# A nanobody against a helical face of aromatics and charges

How do you fit an antibody loop to a surface that is both greasy and charged? On the helices of this site, tryptophans and tyrosines lie close to arginines and glutamates. A binder has to cover the rings without leaving the charges stranded, away from water and without a partner.

Our target is a bacterial protein containing a poly-beta-hydroxybutyrate polymerase N-terminal domain, and our binder is a nanobody. Every structure here is computed, and each edit's effect is inferred from how a predicted complex is rated, with nothing measured.

The target: MEETGRTDVHSREAWTNWYLAWTSWQIASEGMPEYEVFKRARSPYETLSAREDRPETNGQHSWADLARADTEFQRAWRDWQRASGGMPEFSSYLLALDQWERVAPREPVETGSASD

The starting nanobody: QVQLAETGGGLVQPGGARTLSCAASESKFRIDVMGWYRQAPGKPRELVAEIIREDILRYGDSLKGRFTISRDNAANTVNLQMNNLAPEDTALYYCNAGVSRRRYFTDYWGQGTQVTVSS

Folding the sequences together gives this model.
């Protein structure tokens, strides 16, 4: 049906729709306590999760801090979604996410020669 | 973990022009969206312009075609050209970067640069 370039166009459109739906859900969530908690929990989790060269001398402290941040983030993410039940903006976000996940490109195995 | 540094703010005469620039720190994650928001005193923050991925431009409704956003991917920089500035454009202008995760997005914000339009 379509070349690889056409598949990329479909995935770009789905991604863009997902981003726009996310934006609409964020705007609609202003003033919700669960959204504020989510925003506050996201930053520490992502900061700790992104460290690849975490100091080895502080390794146990760092992993415990990450585990705590992960727990708080997962709870906050779940709570905001539950509180968004019945919001059309959240329903649209879920639909857009599902559509993106169906067309998202898989990361290719970059062996080029004998990848199996 | 994206740090954003804005430049280009300042005092401008009505009818004048100004270019804002924002440089993003190196990031392990692709920066999927870069753009500008503004906030005038007593008003909510509003979208000015953003570039989604490499090629989709979105502008706020209040700009009347006077502003142009562009992105230099090699320098990881986004620029906002503002023309025909009026006192209602006076605001703190914030650079914004968006990174997609698996099921959500993370926003990063600059400290803001003030643009003041006065006669």
């Amino acid at each position: 049906m379509e070349e690889t370039g056409r598949t990329d166009v479909h995935s770009r459109e789905a991604w863009t729709n997902w981003y726009l739906a996310w934006t609409s859900w964020q705007i609609a969530s202003e003033g919700m306590p669960e959204y504020e908690v989510f925003k506050r929990a996201r930053s520490p989790y992502e900061t700790l999760s992104a460290r690849e060269d975490r100091p080895e001398t502080n390794g146990q402290h760092s992993w415990a801090d990450l585990a705590r941040a992960d727990t708080e983030f997962q709870r906050a993410w779940r709570d905001w979604q539950r509180a968004s039940g019945g919001m059309p903006e959240f329903s649209s976000y879920l639909l857009a996410l599902d559509q993106w996940e169906r067309v998202a490109p898989r990361e290719p195995v970059e062996t080029g020669s004998a990848s199996d | 973990q994206v740090q954003l540094a804005e430049t280009g703010g300042g005092l401008v005469q009505p009818g004048g022009a100004r270019t804002l620039s924002c440089a993003a720190s190196e990031s392990k994650f692709r920066i999927d969206v870069m753009g500008w928001y503004r906030q005038a005193p007593g008003k909510p923050r509003e979208l000015v312009a953003e570039i989604i991925r490499e090629d989709i431009l979105r502008y706020g409704d209040s700009l009347k075609g006077r502003f142009t956003i562009s992105r230099d991917n090699a320098a990881n920089t986004v620029n906002l050209q503002m023309n025909n500035l009026a006192p209602e454009d006076t605001a703190l202008y914030y650079c914004n970067a968006g990174v997609s995760r698996r099921r959500y997005f993370t926003d990063y914000w600059g400290q803001g640069t003030q643009v003041t339009v006065s006669s």

Numbering is sequential along each chain, without an antibody numbering scheme. Every mutant is one edit to the running best, which at first is the starting nanobody.

## CDR3 and the target's helices

We begin with R101M. Judged against the running best, this mutant's predicted hold on the target is looser. The binder's R101 forms a salt bridge with the target's E46, whereas methionine only grazes E46 and the target's W18. Methionine is long and flexible like arginine, so the missing charge is the likely cause.

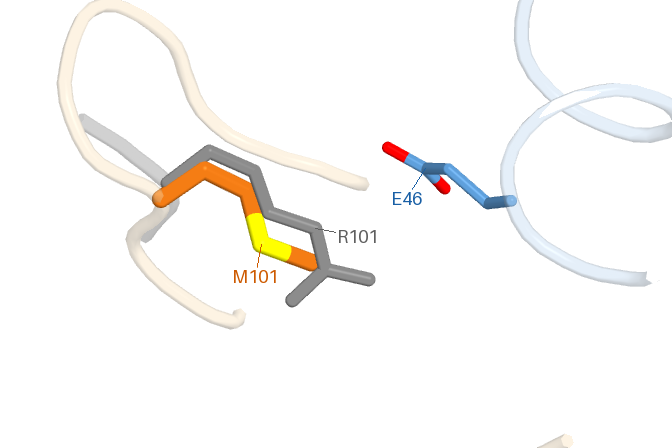
R101M beside the target's E46, with the old side chain in gray, the new one in orange and target residues in blue. Only one of the repeated predictions is pictured each time, with dashes for its possible hydrogen bonds; the text follows the consensus of the predictions, so the two can differ.

Next is Y104M, which we would expect to bind much more weakly than the running best. The binder's Y104 nestles among the target's W22, F38, R42, E46, F73 and W77, and hydrogen-bonds to E46. With methionine there is no reliable placement to inspect. Presumably a thin, flexible chain cannot replace a broad ring in such aromatic surroundings.

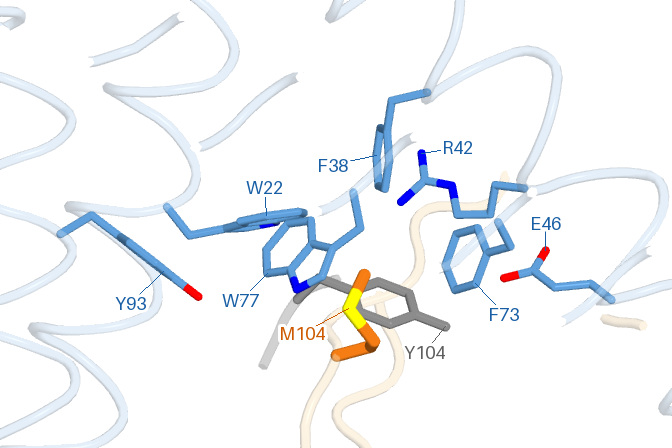
Y104M with the target's W22, F38, R42, E46, F73, W77 and Y93.

Swapped into the running best, T106S boosts predicted binding. Threonine lies against the target's R42 and E46 and hydrogen-bonds to E46; serine keeps just the hydrogen bond. Its neighbours gain, though: the binder's D107 now forms a salt bridge with R42, and its Y108 hydrogen-bonds to E46. Removing a methyl group may let the loop settle closer to these charges. We carry T106S forward.

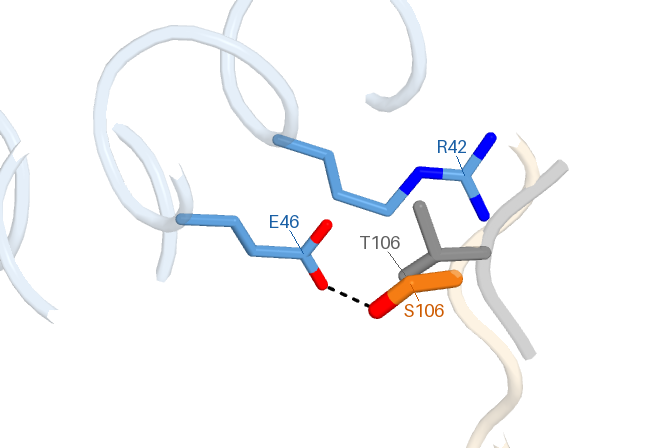
T106S with the target's R42 and E46.

Here's what S106W does to this binder: it lowers predicted affinity. Tryptophan spreads across the target's R42, Y45 and E46 but gives up serine's hydrogen bond. Although the binder's D107 and Y108 pick up contacts, R101 loses its salt bridge to E46, and Y104 loses both its hydrogen bond to E46 and its contact with R42. The large ring seems to make room at its neighbours' expense.

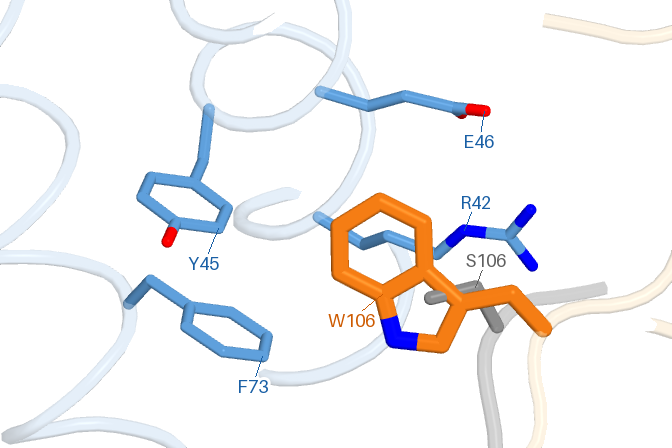
S106W with the target's R42, Y45, E46 and F73.

The binder bearing F105W is predicted to engage the target far less tightly than the running best. F105 sits among the target's W15, W18, Y19 and W22, with its backbone hydrogen-bonded to R42. The tryptophan mutant yields no trustworthy arrangement, so we can only infer that this spot is too closely fitted for a bigger ring.

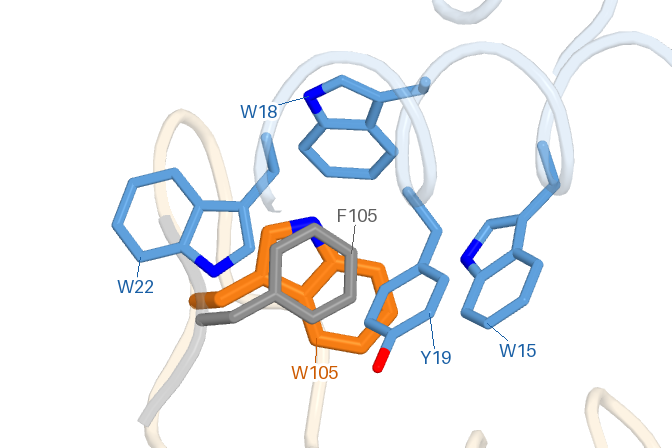
F105W with the target's W15, W18, Y19 and W22.

For R101I, the prediction is a large impairment. The salt bridge to the target's E46 disappears, and isoleucine hardly reaches that residue. Losing the charge probably hurts again, but the contacts don't explain why isoleucine fares worse than methionine.

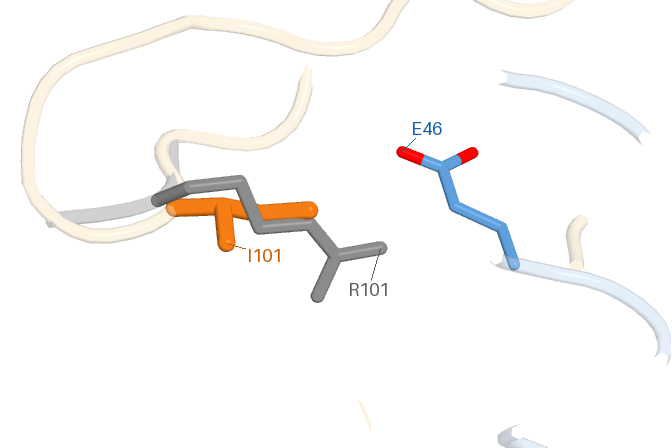
R101I beside the target's E46.

With R101W, the modelled hold on the target is looser than the running best's. Tryptophan finds the target's S115 and D116, at the end of the chain, but the salt bridge to E46 is gone, as is the hydrogen bond from the binder's Y104 to E46. Touching a terminal tail is apparently poor compensation for pairing a charge on a helix.

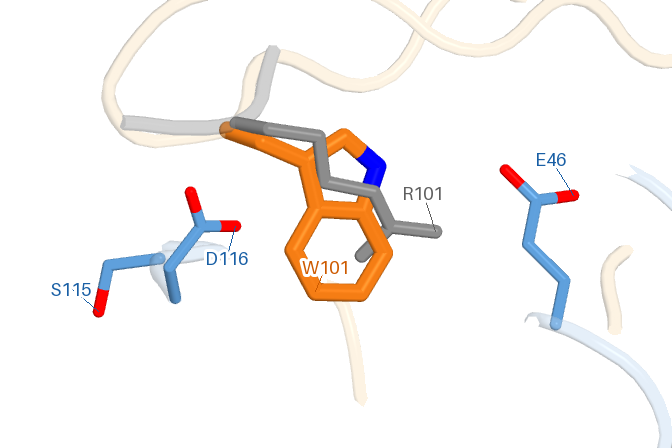
R101W with the target's E46, S115 and D116.

## CDR2 and the target's N-terminal end

We would expect R53L to bind more tightly than the running best. Arginine at this CDR2 position touches the target's W15, while leucine touches W15, R6 and R12. In CDR1, the binder's D32 gains a salt bridge to R6, and R30 comes to rest against R6 despite their like charges. Leucine plausibly helps by removing a positive charge near the target's arginines while offering a greasy surface to their stems and the tryptophan ring. R53L joins T106S in the running best.

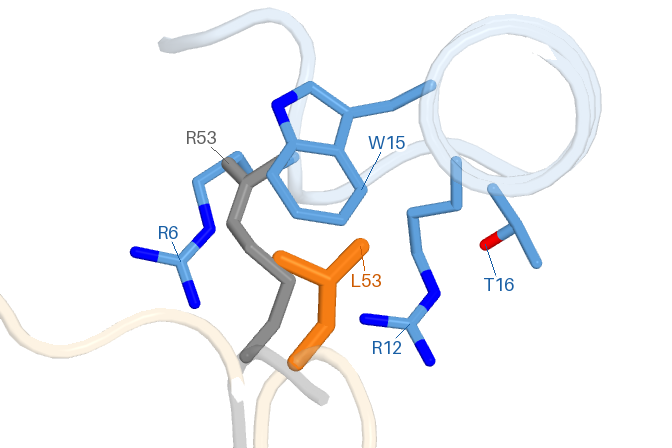
R53L with the target's R6, R12, W15 and T16.

## Along CDR3, from position 98 to 107

Put into the running best, Y104W leaves predicted binding about where it was. By this stage the tyrosine contacts the target's W22, R42, F73 and W77, with no hydrogen bond to E46. Tryptophan keeps the aromatic partners and drops R42. Set beside the methionine mutant, this suggests that the position wants a large ring and can do without the hydroxyl. We keep tyrosine.

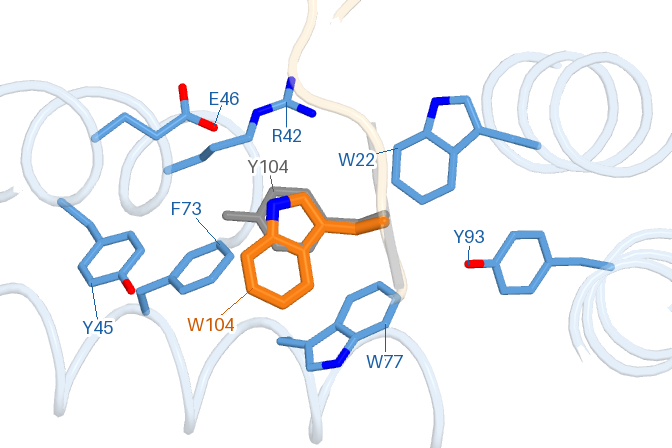
Y104W with the target's W22, R42, Y45, E46, F73, W77 and Y93.

What does D107Y do? It sharply lowers computed affinity. The binder's aspartate pairs with the target's R42; tyrosine instead lies against the target's Y19 and hydrogen-bonds to it. That can look like a fair trade, but it removes the negative charge facing R42, and the added bulk may also be awkward here.

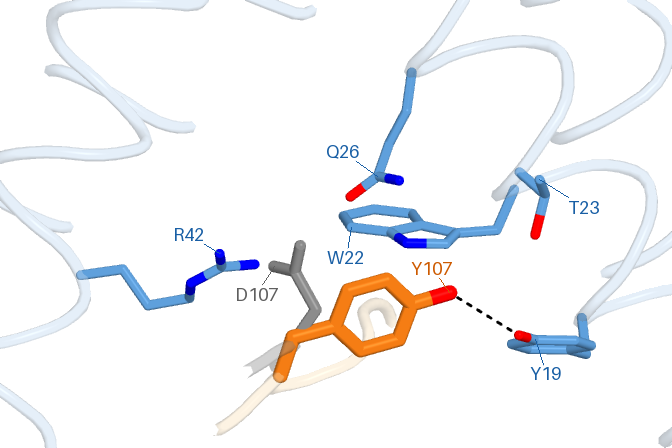
D107Y with the target's Y19, W22, T23, Q26 and R42.

The binder carrying S106Q is modelled as engaging the target less tightly than the running best. Glutamine leans on the target's R42 and E46 without making serine's hydrogen bond, and the binder's D107 loses its salt bridge to R42. Threonine, tryptophan and glutamine all rest on R42, and all fare worse than serine. Being small seems to be part of the job.

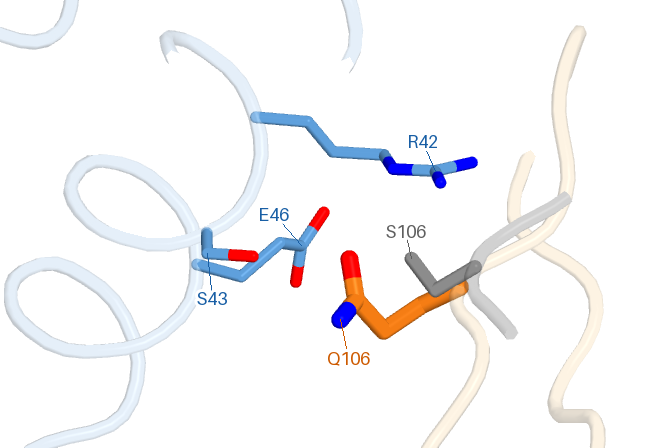
S106Q with the target's R42, S43 and E46.

R101G comes out as a probable impairment. Glycine has no side chain to offer the target's E46 and only skims W18. The binder's S100 also loses contact with W18, and its K28 loses a salt bridge to the target's D53. Whether flexible, branched, bulky or minimal, each uncharged replacement for R101 falls short, which points to the ion pair.

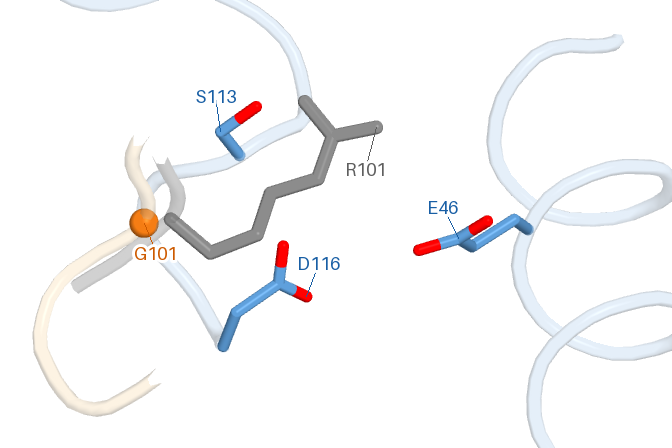
R101G with the target's E46, S113 and D116.

For F105S, the predicted hold on the target is far looser than the running best's. Of phenylalanine's aromatic partners on the target, serine keeps only W22, and the backbone hydrogen bond to R42 goes. The losses spread: the binder's D107 parts from the target's R42, its K28 from D53 and its R30 from R6. With both a larger and a smaller residue faring badly, phenylalanine looks like a closely fitted anchor.

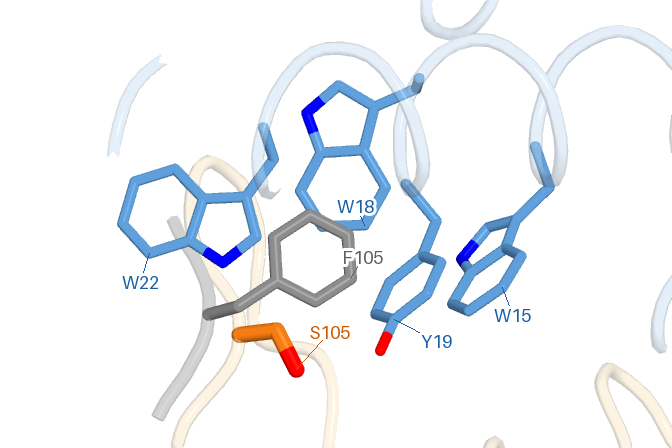
F105S with the target's W15, W18, Y19 and W22.

Now G98V, which we would expect to bind more tightly than the running best. Glycine makes no consistent contact, while valine reaches the target's Y19, a ring already flanked by the binder's V33, E50, I52 and F105. It probably fills a gap with a compact hydrophobic group, and it may also stiffen the base of CDR3. We carry G98V forward with T106S and R53L.

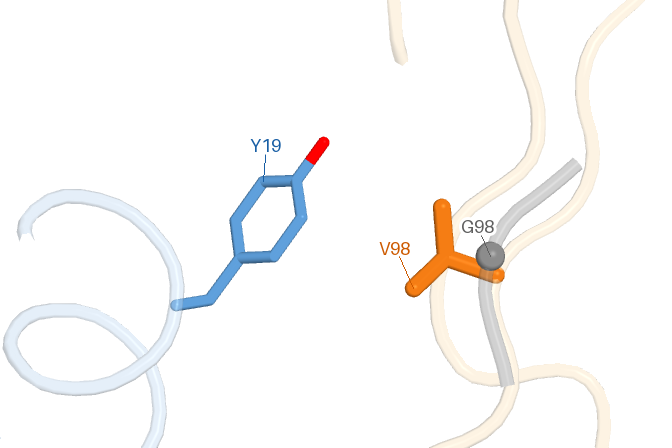
G98V beside the target's Y19.

## Positions in CDR1, CDR2 and CDR3

Introducing D32N in CDR1 makes no real difference to predicted binding. Aspartate and asparagine both rest against the target's W15, and the binder's R30 moves out of its like-charge approach to the target's R6. D32 no longer shows its salt bridge to R6 in this running best, which may be why its charge is dispensable. The aspartate stays.

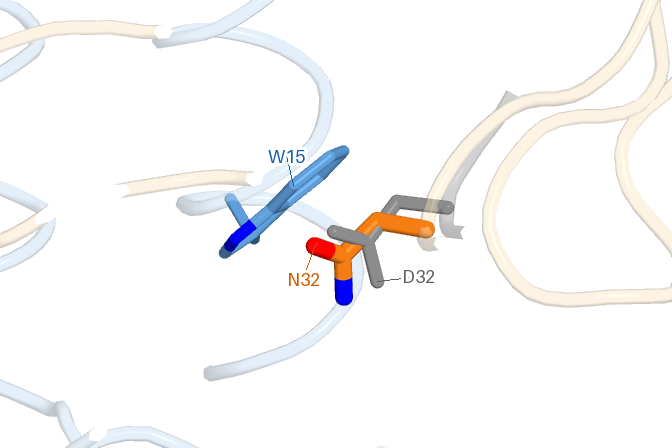
D32N beside the target's W15.

As for E54G in CDR2, it keeps computed affinity essentially unchanged. Neither glutamate nor glycine has a lasting contact with the target, so there seems to be little to lose. We do not adopt the edit.

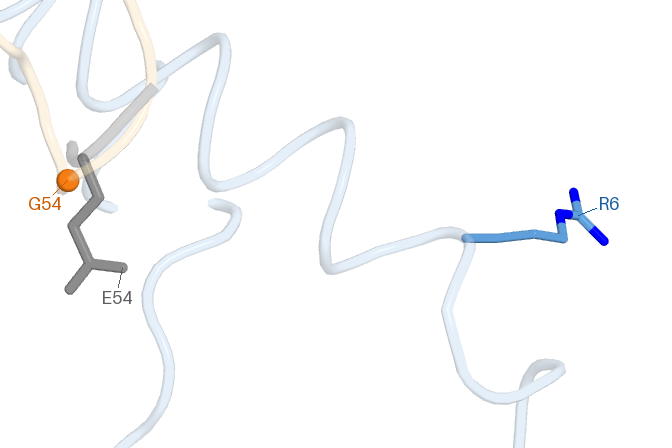
E54G with the target's R6.

The binder with E54F is predicted to engage the target about as tightly as the running best. Phenylalanine finds no stable partner either. Elsewhere, the binder's F29 meets the target's T111, and R30 no longer brings its charge close to the target's R6, to no evident net effect. Position 54 appears indifferent to both size and charge, and it remains glutamate.

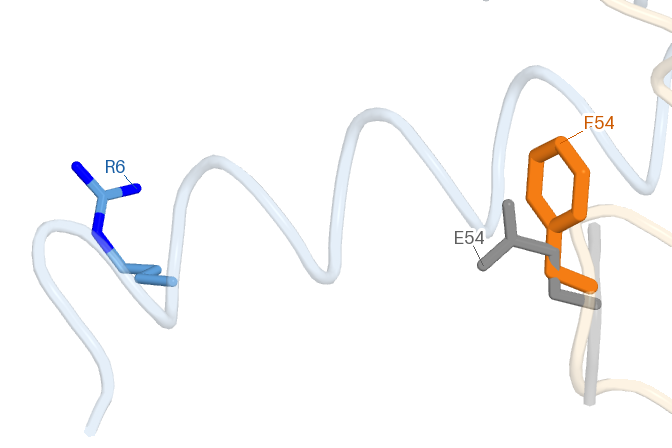
E54F with the target's R6.

Y108R, at the end of CDR3, is a probable wash. Tyrosine's hydrogen bond to the target's E46 becomes a salt bridge. The binder's R102 also pairs with the target's D116, and Y104 regains its hydrogen bond to E46. The contacts don't explain why these additions bring no gain, though E46 already has R101 as a partner. The running best stands.

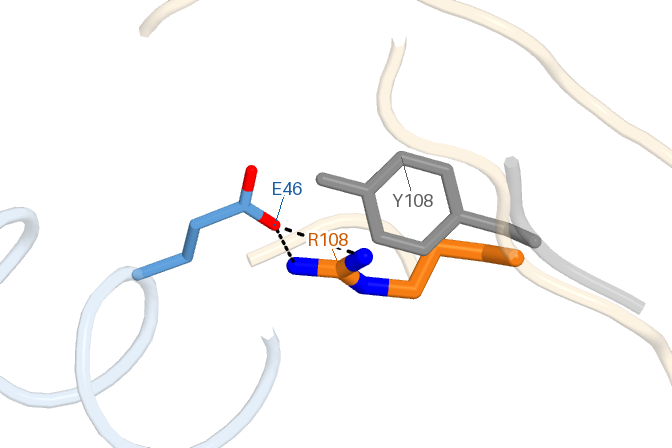
Y108R beside the target's E46.

## What this target wants

The best design overall is R53L/G98V/T106S. It is predicted to bind far better than the starting nanobody, and its interface is modelled with confidence.

Its sequence: QVQLAETGGGLVQPGGARTLSCAASESKFRIDVMGWYRQAPGKPRELVAEIILEDILRYGDSLKGRFTISRDNAANTVNLQMNNLAPEDTALYYCNAVVSRRRYFSDYWGQGTQVTVSS

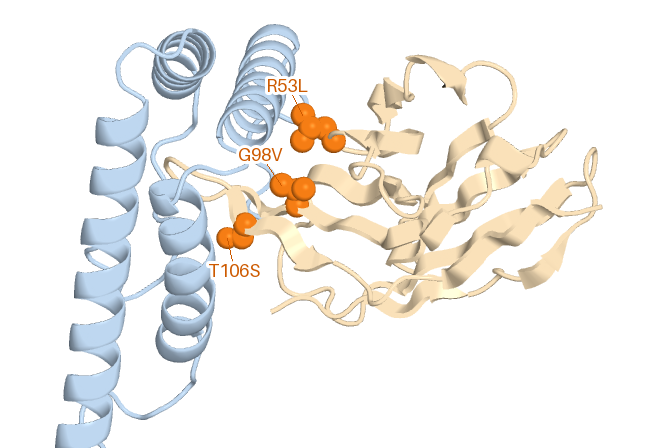
The final complex, with the target in pale blue, the binder in pale orange and the side chains that differ from the start as orange spheres.

The predictions favor an aromatic pair in CDR3. Position 105 wants phenylalanine among the target's W15, W18, Y19 and W22, while position 104 accepts tyrosine or tryptophan against the target's W22, F73 and W77.

Around those rings, they favor matched charges: the binder's R101 for the target's E46, and D107 for the target's R42, with a small serine at 106 donating a hydrogen bond to E46. They also favor compact hydrophobic side chains, valine at 98 against the target's Y19 and leucine at 53 against its R12 and W15. Binder positions 32, 54 and 108 tolerate the replacements tried.

What they disfavor is resizing F105, losing the ring at 104, adding bulk at 106, or trading the charge at 101 or 107 for an uncharged side chain, even one that finds new contacts of its own.